Q: The target is an Hpt domain-containing protein from Moraxellaceae: MTFLDNHKTSVLDETTLTSLGGTSGLASPLVKRVITLYRQEAEKLVHGIENAFEVDDQEVLSRSAHTLKSSSASIGANALSHVAKHIEHLARQARIAEAKALSSVLSSEFTRLMDELNSLEQKLTLTRA

The starting minibinder is: SNMSEEDKIILIILKAIARFREEGLTTKEELRRIFKELLKENGIDPDENKEFIEKLFEYFAKAIFENQ

Predicted starting complex, target first:
Amino acid sequence: MTFLDNHKTSVLDETTLTSLGGTSGLASPLVKRVITLYRQEAEKLVHGIENAFEVDDQEVLSRSAHTLKSSSASIGANALSHVAKHIEHLARQARIAEAKALSSVLSSEFTRLMDELNSLEQKLTLTRA
Amino acid sequence: SNMSEEDKIILIILKAIARFREEGLTTKEELRRIFKELLKENGIDPDENKEFIEKLFEYFAKAIFENQ
Repeated sequence: MTFLDNHKTSVLDETTLTSLGGTSGLASPLVKRVITLYRQEAEKLVHGIENAFEVDDQEVLSRSAHTLKSSSASIGANALSHVAKHIEHLARQARIAEAKALSSVLSSEFTRLMDELNSLEQKLTLTRA
Repeated sequence: SNMSEEDKIILIILKAIARFREEGLTTKEELRRIFKELLKENGIDPDENKEFIEKLFEYFAKAIFENQ
């Protein structure tokens, strides 16, 4: 079931990152640093969730999904945040097999988000010329 | 590999914002309180990085409370 299609949740709401930059918008050095740190943290969290599926570690799964949900929301990565929210919900109910069924959606939305962040950074570089 | 203390502080403000939104809080002082609590929970002395912490907080607070 592709529950994201029913919600039409954005991969990345760029206004969130623009707002984080204040008057400098996406050109802010702070925004670039936040994106870099988020990529590294999100990658670790996604791998941790996938490992927790394999070893049936409910506590790690719940904690990692909660952190991914929160971190993704803070940068406007609403689709990935939404998937993480559902994984967290199921993990807290000990429904690990159902949470594991979201693994392909999690991986797909992570890849789409990374591609969107790359595209965003490339647009910034090109428009300065 | 190990993150710098400034990098840890950036991740902590992101977590503070998420918790602030999840709890339905609405004031700058409530966001500041959560940020300070999370810094302490992660062993970061707010006075050692005072200028960076305040600059970072004001950047995010502006985005949340002054954005049009």

A: Every structure and binding effect here is a computed prediction, not a measurement.

Q: If I swap the binder's tyrosine 59 to arginine and alanine 63 to isoleucine, does binding go down? In helix 3, they touch target Leu30 and Leu20, respectively.

A: No, predicted binding goes up, making this candidate the current lead. Arg59 keeps the Leu30 contact and hydrogen-bonds to the target's Ser28 and Gly21 backbone, while Ile63 covers target Ser19 and Leu20. Either swap could be responsible.

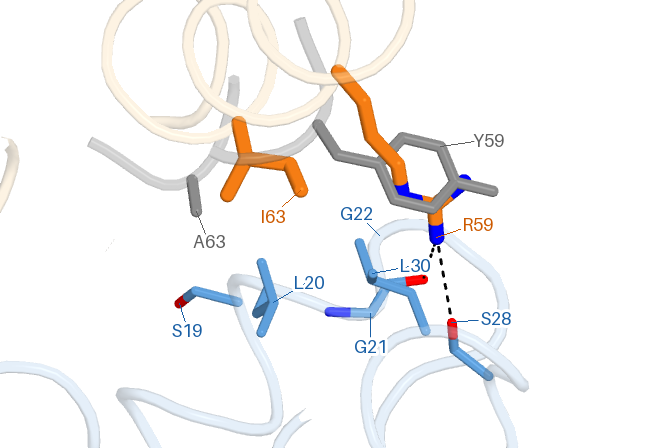
Tyrosine 59 to arginine and alanine 63 to isoleucine, with old side chains gray, new ones orange, and target residues, including Leu20 and Leu30, blue. Only one of the repeated predictions is pictured each time, with dashes for its possible hydrogen bonds; some don't hold up in repeat predictions, and the text doesn't count them.

Q: What does glutamate 6 to isoleucine do to affinity? That helix 1 glutamate forms a salt bridge with target Arg33.

A: It reduces predicted affinity. The binder cannot be placed reliably, so the missing charge pair is only a plausible cause.

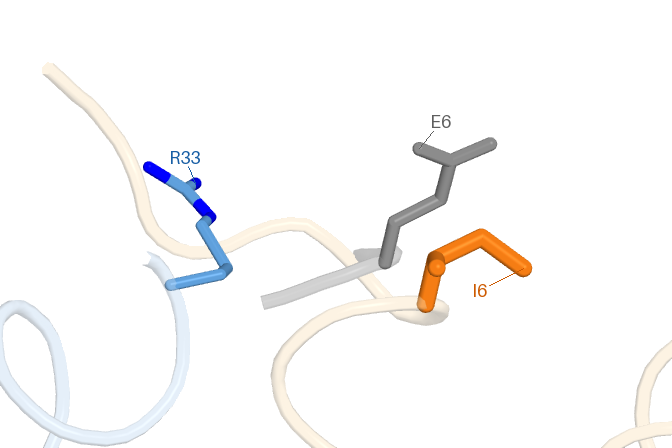
Glutamate 6 to isoleucine, beside target Arg33.

Q: Do serine 4 to glutamine and leucine 11 to tyrosine compromise binding? The loop serine grazes target Arg33, and the helix 1 leucine meets target Leu37 and Glu41.

A: Yes, modelled binding suffers. With the pose uncertain, contacts cannot tell us why.

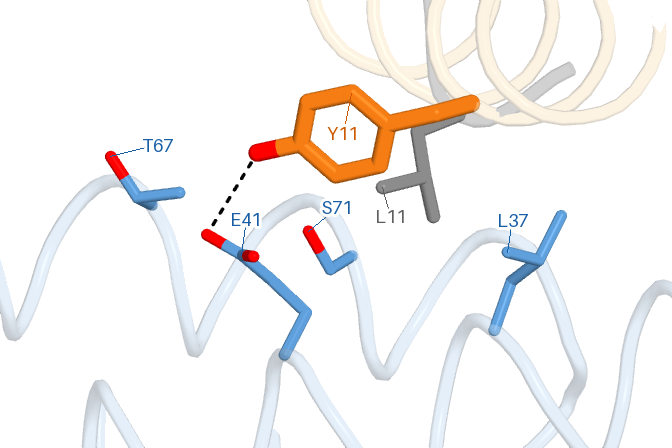
Leucine 11 to tyrosine, near target Leu37 and Glu41.

Q: Leu14, in helix 1, rests against target Val34. If I introduce leucine 14 to phenylalanine, does binding go down?

A: No, predicted binding rises sharply, and this becomes the current lead. The ring reaches target Val34, Ser71, Ser74 and Ile75, probably filling space that leucine leaves empty. The binder's Ala18 also gains backbone hydrogen bonds to target His66 and Ser70.

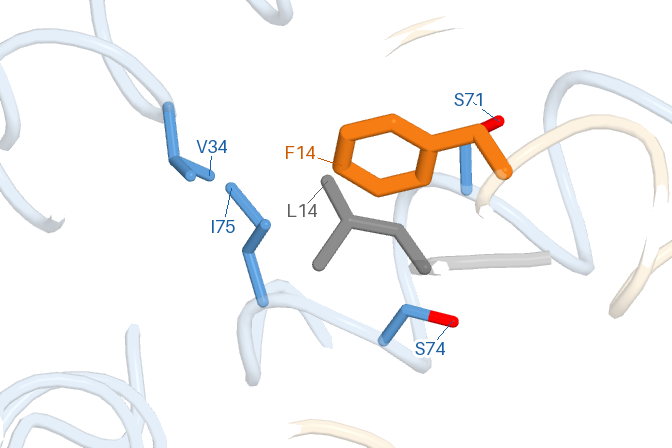
Leucine 14 to phenylalanine, among target Val34, Ser71, Ser74 and Ile75.

Q: What do arginine 21 to aspartate and lysine 55 to glutamate do? Arg21, in helix 1, hydrogen-bonds to target Ser70 and Ser74; Lys55, in helix 3, has no lasting target contact.

A: They leave predicted affinity about the same and are not kept. Asp21 touches target His66 and forms a salt bridge with target Lys69, which may offset the lost hydrogen bonds.

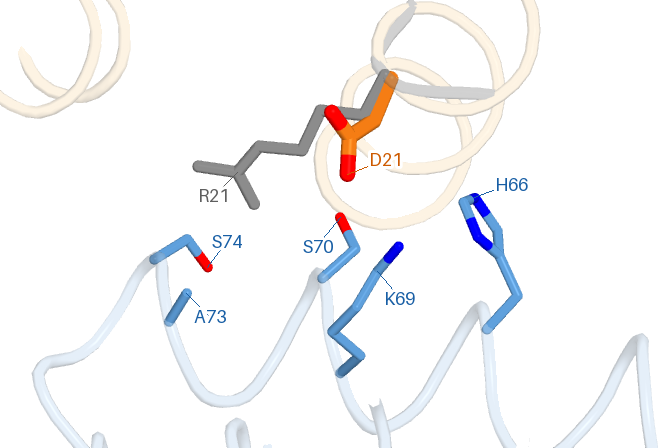
Arginine 21 to aspartate, near target His66, Lys69 and Ser70.

Q: Do glutamate 51 to aspartate and asparagine 67 to glutamine compromise binding? Neither helix 3 residue steadily touches the target.

A: No, the prediction roughly matches the current lead, which stays. Both swaps preserve the chemistry; Asp51 stays off the interface, and Gln67 only brushes target Thr16.

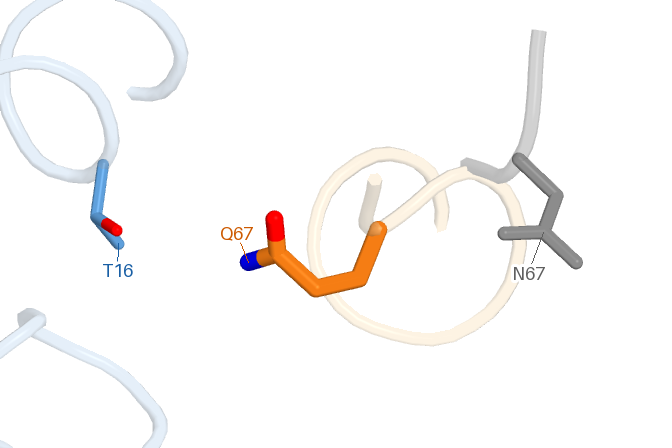
Asparagine 67 to glutamine near target Thr16, with the old binder overlaid on the new pose.

Q: If I swap arginine 21 to alanine, replacing the partner of target Ser70 and Ser74, does binding go down?

A: Yes, predicted binding drops steeply. Ala21 only skims target His66 and Ser70, and the binder's Phe14 loses some packing. Unlike aspartate, alanine offers no replacement polar interaction, which probably matters.

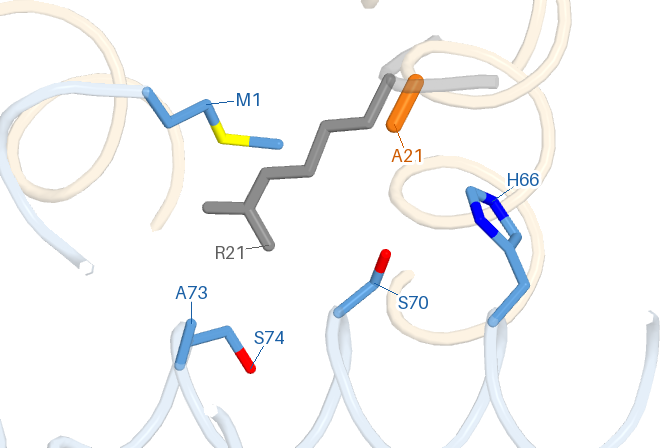
Arginine 21 to alanine, near target His66, Ser70 and Ser74.

Q: What does arginine 21 to leucine do, facing those same serines?

A: It greatly reduces computed affinity. Leu21 hardly reaches target His66 and Ser70, and the binder's Ala18 loses its bond to Ser70. Hydrophobic bulk apparently cannot replace polar contacts here.

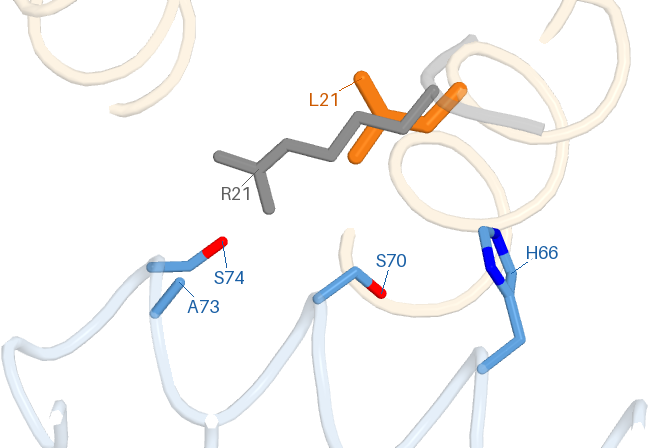
Arginine 21 to leucine, near target His66, Ser70 and Ser74.

Q: Do glutamate 6 to arginine and alanine 18 to isoleucine compromise binding? Glu6 pairs with target Arg33, and Ala18's backbone bonds to target His66 and Ser70.

A: Yes, severely in the prediction, and no dependable pose emerges. Arginine might repel Arg33, and isoleucine might crowd a close approach, but the effects cannot be separated.

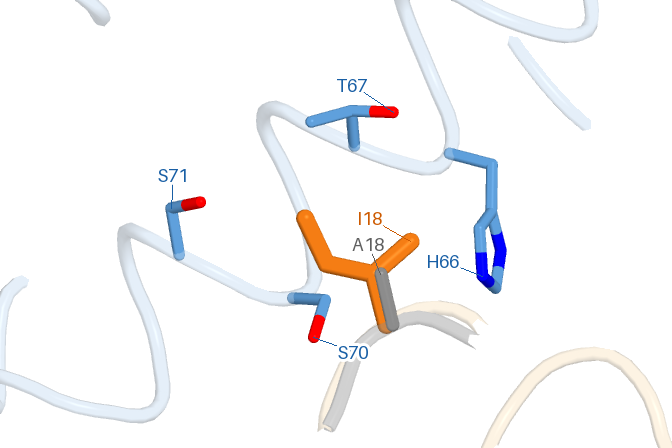
Alanine 18 to isoleucine near target His66 and Ser70, overlaid on the earlier design's pose.

Q: If I introduce asparagine 67 to glutamine alone, where asparagine has no steady target partner, does binding go down?

A: No, predicted binding holds steady, and the current lead stays. Gln67 hydrogen-bonds to target Thr16 while the binder's Arg21 loses its bond to target Ser74, possibly an even trade.

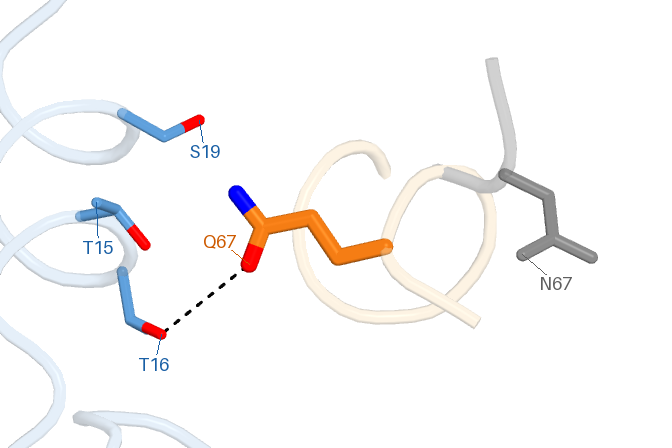
Asparagine 67 to glutamine near target Thr16 and Ser19, with the old binder overlaid on the new pose.

Q: What do phenylalanine 14 to proline and arginine 21 to lysine do? The ring contacts target Val34, Ser71, Ser74 and Ile75, and the arginine bonds to target Ser70 and Ser74.

A: They reduce expected affinity. Pro14 retains those contacts except Ser71, but the binder shifts, Lys21 merely grazes target Ser19, and Ala18's backbone bonds to the target disappear. Proline may distort helix 1, though lysine could also contribute.

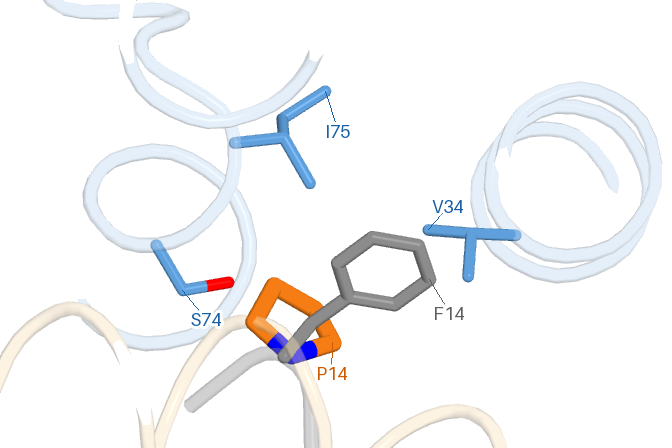
Phenylalanine 14 to proline near target Val34, Ser74 and Ile75, with the old binder overlaid on the new pose.

Q: Do leucine 11 to phenylalanine and arginine 59 to alanine compromise binding? Leu11 touches target Glu41; Arg59 now lies against target Leu20 and Gly22, bonding to Leu20's backbone.

A: Yes, modelled binding is much weaker. Phe11 meets target Leu37 instead, and Ala59 keeps only the Leu20 packing. An awkward ring, the lost hydrogen bond or both could explain it.

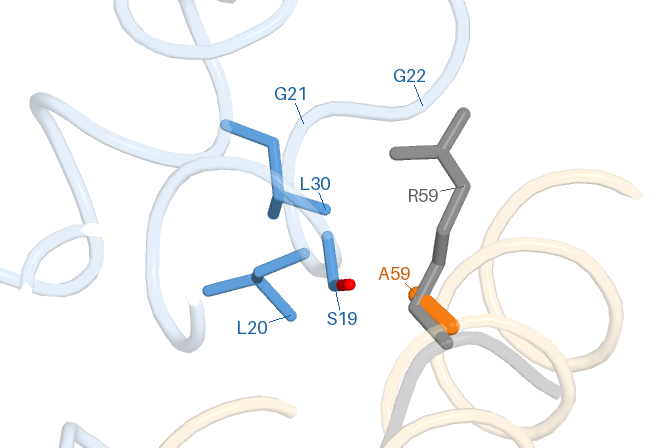
Arginine 59 to alanine, near target Leu20, Gly21 and Gly22.

Q: If I swap only leucine 11 to tryptophan, beside target Glu41, does binding go down?

A: Yes, predicted binding falls sharply. Trp11 touches more of the target, spanning Leu37, Glu41, Leu45, Thr67 and Ser71. But the binder's Phe14 loses target Val34, and its Ala18 loses the backbone bonds, suggesting that the large ring props helix 1 away.

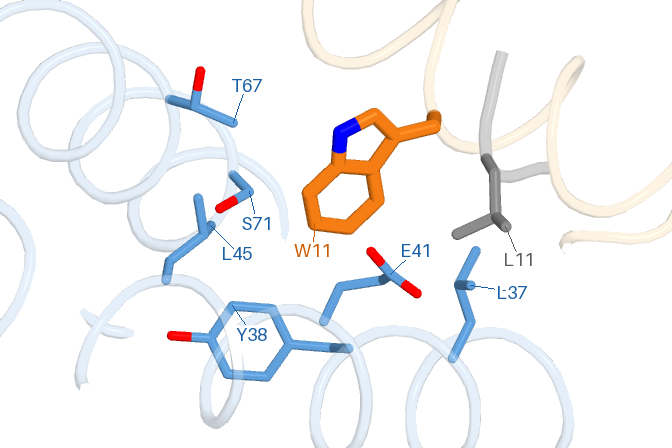
Leucine 11 to tryptophan, among target Leu37, Glu41, Leu45, Thr67 and Ser71.

Q: What does lysine 55 to glutamate do alone, given that lysine has no steady target contact?

A: It leaves computed affinity essentially unchanged and is not kept. Glu55 also lacks a target partner, which probably explains why reversing the charge matters little.

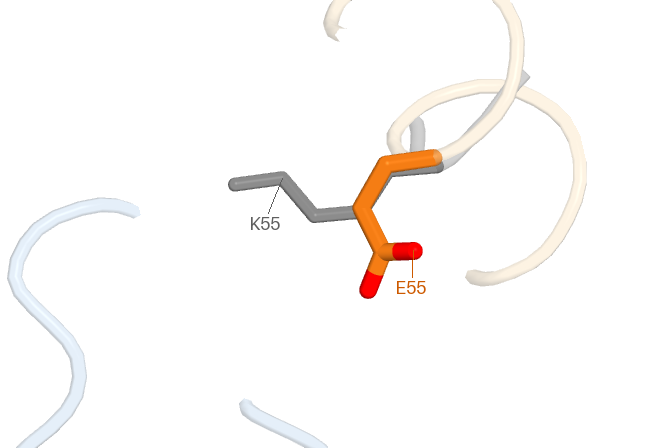
Lysine 55 to glutamate, with no target residue close enough to draw.

Q: Do phenylalanine 65 to leucine and asparagine 67 to glutamine compromise binding? Neither helix 3 residue consistently contacts the target.

A: No, this candidate is a predicted improvement and becomes the current lead. Gln67 hydrogen-bonds to the target's Ala73 backbone, and the binder's Ile64 settles against target Ser74. Since glutamine alone is neutral, Leu65 seems to contribute, perhaps by repositioning the helix end, although it makes no steady target contact itself.

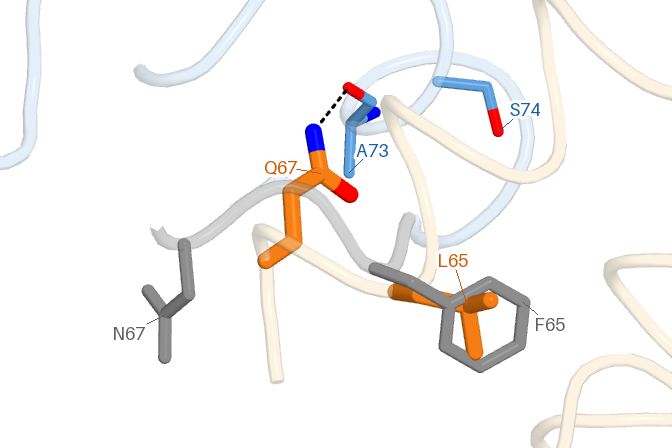
Phenylalanine 65 to leucine and asparagine 67 to glutamine, with target Ala73 and Ser74 and the old binder overlaid on the new pose.

Q: If I introduce leucine 11 to phenylalanine and lysine 62 to arginine, does binding go down? Leu11 contacts target Leu37 and Glu41, while Lys62, in helix 3, brushes target Ser19.

A: Yes, predicted binding drops. Arg62 gains a hydrogen bond to Ser19's backbone, but Phe11 loses Leu37. The other aromatic swaps at 11 make the ring the likelier cause, without proving it.

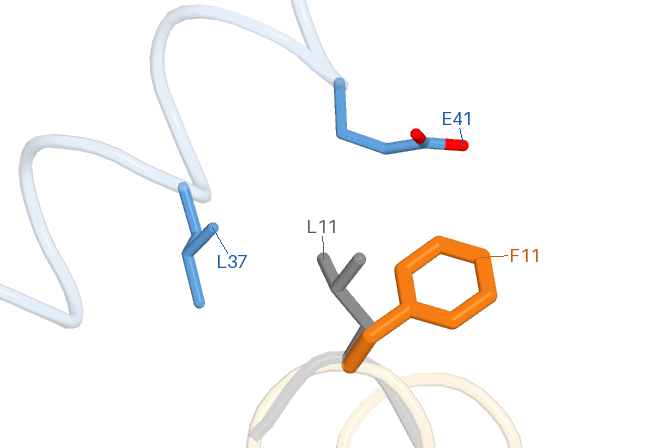
Leucine 11 to phenylalanine, beside target Leu37 and Glu41.

Q: What do aspartate 7 to asparagine and phenylalanine 14 to leucine do? In helix 1, Asp7 pairs with target Arg33 and touches target Leu37; Phe14 sits by target Val34, Ser71, Ser74 and Ile75.

A: They greatly reduce expected affinity. Asn7 trades the salt bridge for a hydrogen bond, Leu14 makes only glancing contacts, and the binder's Ala18 loses its backbone bonds. Undoing the earlier phenylalanine gain probably explains much of this; asparagine's share is unclear.

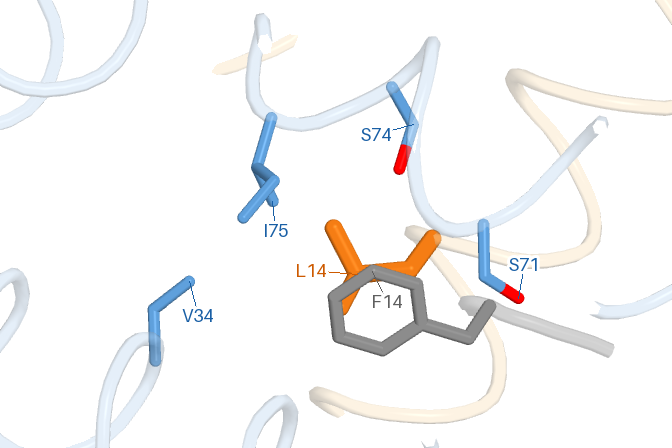
Phenylalanine 14 to leucine, among target Val34, Ser71, Ser74 and Ile75.

Q: Do glutamate 22 to tyrosine and arginine 32 to lysine compromise binding? Glu22, in helix 1, touches the target's His66 and pairs with its Arg92, close to its Glu88. Arg32, in helix 2, has no steady target contact.

A: No, the prediction about matches the current lead, which stays. Tyr22 keeps the His66 contact, and Lys32 remains off the interface. Relief from Glu88's like charge may balance the lost salt bridge.

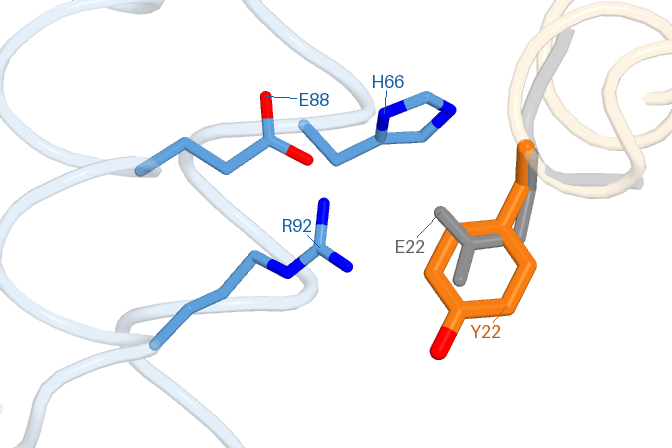
Glutamate 22 to tyrosine, near target His66, Glu88 and Arg92.

Q: If I introduce phenylalanine 14 to tyrosine and leucine 56 to methionine, does binding go down? Phe14 occupies the site by target Val34 and Ile75, and Leu56, in helix 3, meets target Leu30.

A: Yes, predicted binding drops heavily, with no trustworthy pose. Tyrosine's hydroxyl may fit poorly in that partly hydrophobic site, but methionine cannot be ruled out.

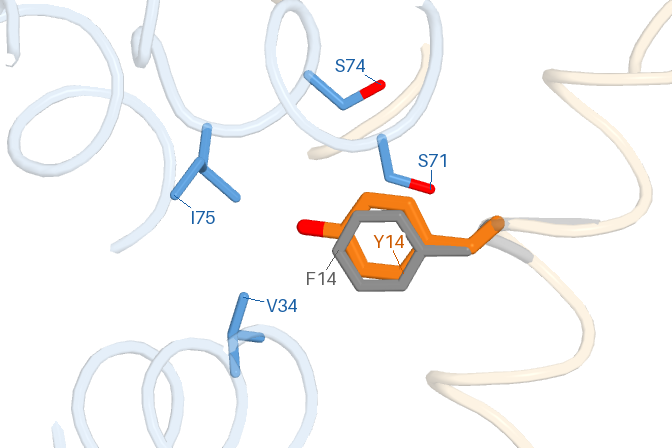
Phenylalanine 14 to tyrosine near target Val34 and Ile75, overlaid on the earlier design's pose.

Q: Which candidate comes out best overall?

A: The one combining leucine 14 to phenylalanine, tyrosine 59 to arginine, alanine 63 to isoleucine, phenylalanine 65 to leucine and asparagine 67 to glutamine. It has a confidently modelled interface and is predicted to bind far better than the start.

Its sequence is: SNMSEEDKIILIIFKAIARFREEGLTTKEELRRIFKELLKENGIDPDENKEFIEKLFERFAKIILEQQ

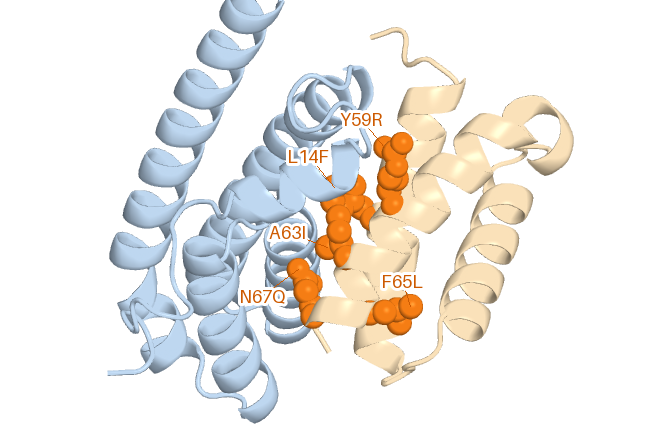
The final complex, with the target pale blue, the binder pale orange and changed side chains as orange spheres.

Q: So what does this target want from a binder?

A: On helix 1, the predictions favor phenylalanine at 14 against target Val34 and Ile75, leucine at 11, and acidic residues at 6 and 7 facing target Arg33. Position 18 probably needs to stay small so its backbone can reach target His66 and Ser70. Position 21 favors a side chain that makes polar contacts, as arginine and aspartate do.

On helix 3, they favor hydrophobic residues at 52, 56, 60 and 63 over target Leu20 and Leu30, arginine at 59 bonding to the target's backbone, and leucine at 65 together with glutamine at 67.

They disfavor losing the acid at 6 and placing nonpolar residues at 21. Candidates with leucine, proline or tyrosine at 14, or a ring at 11, also fare worse, though most carry a second swap. Extra contacts appear unhelpful when they unseat the rest of helix 1.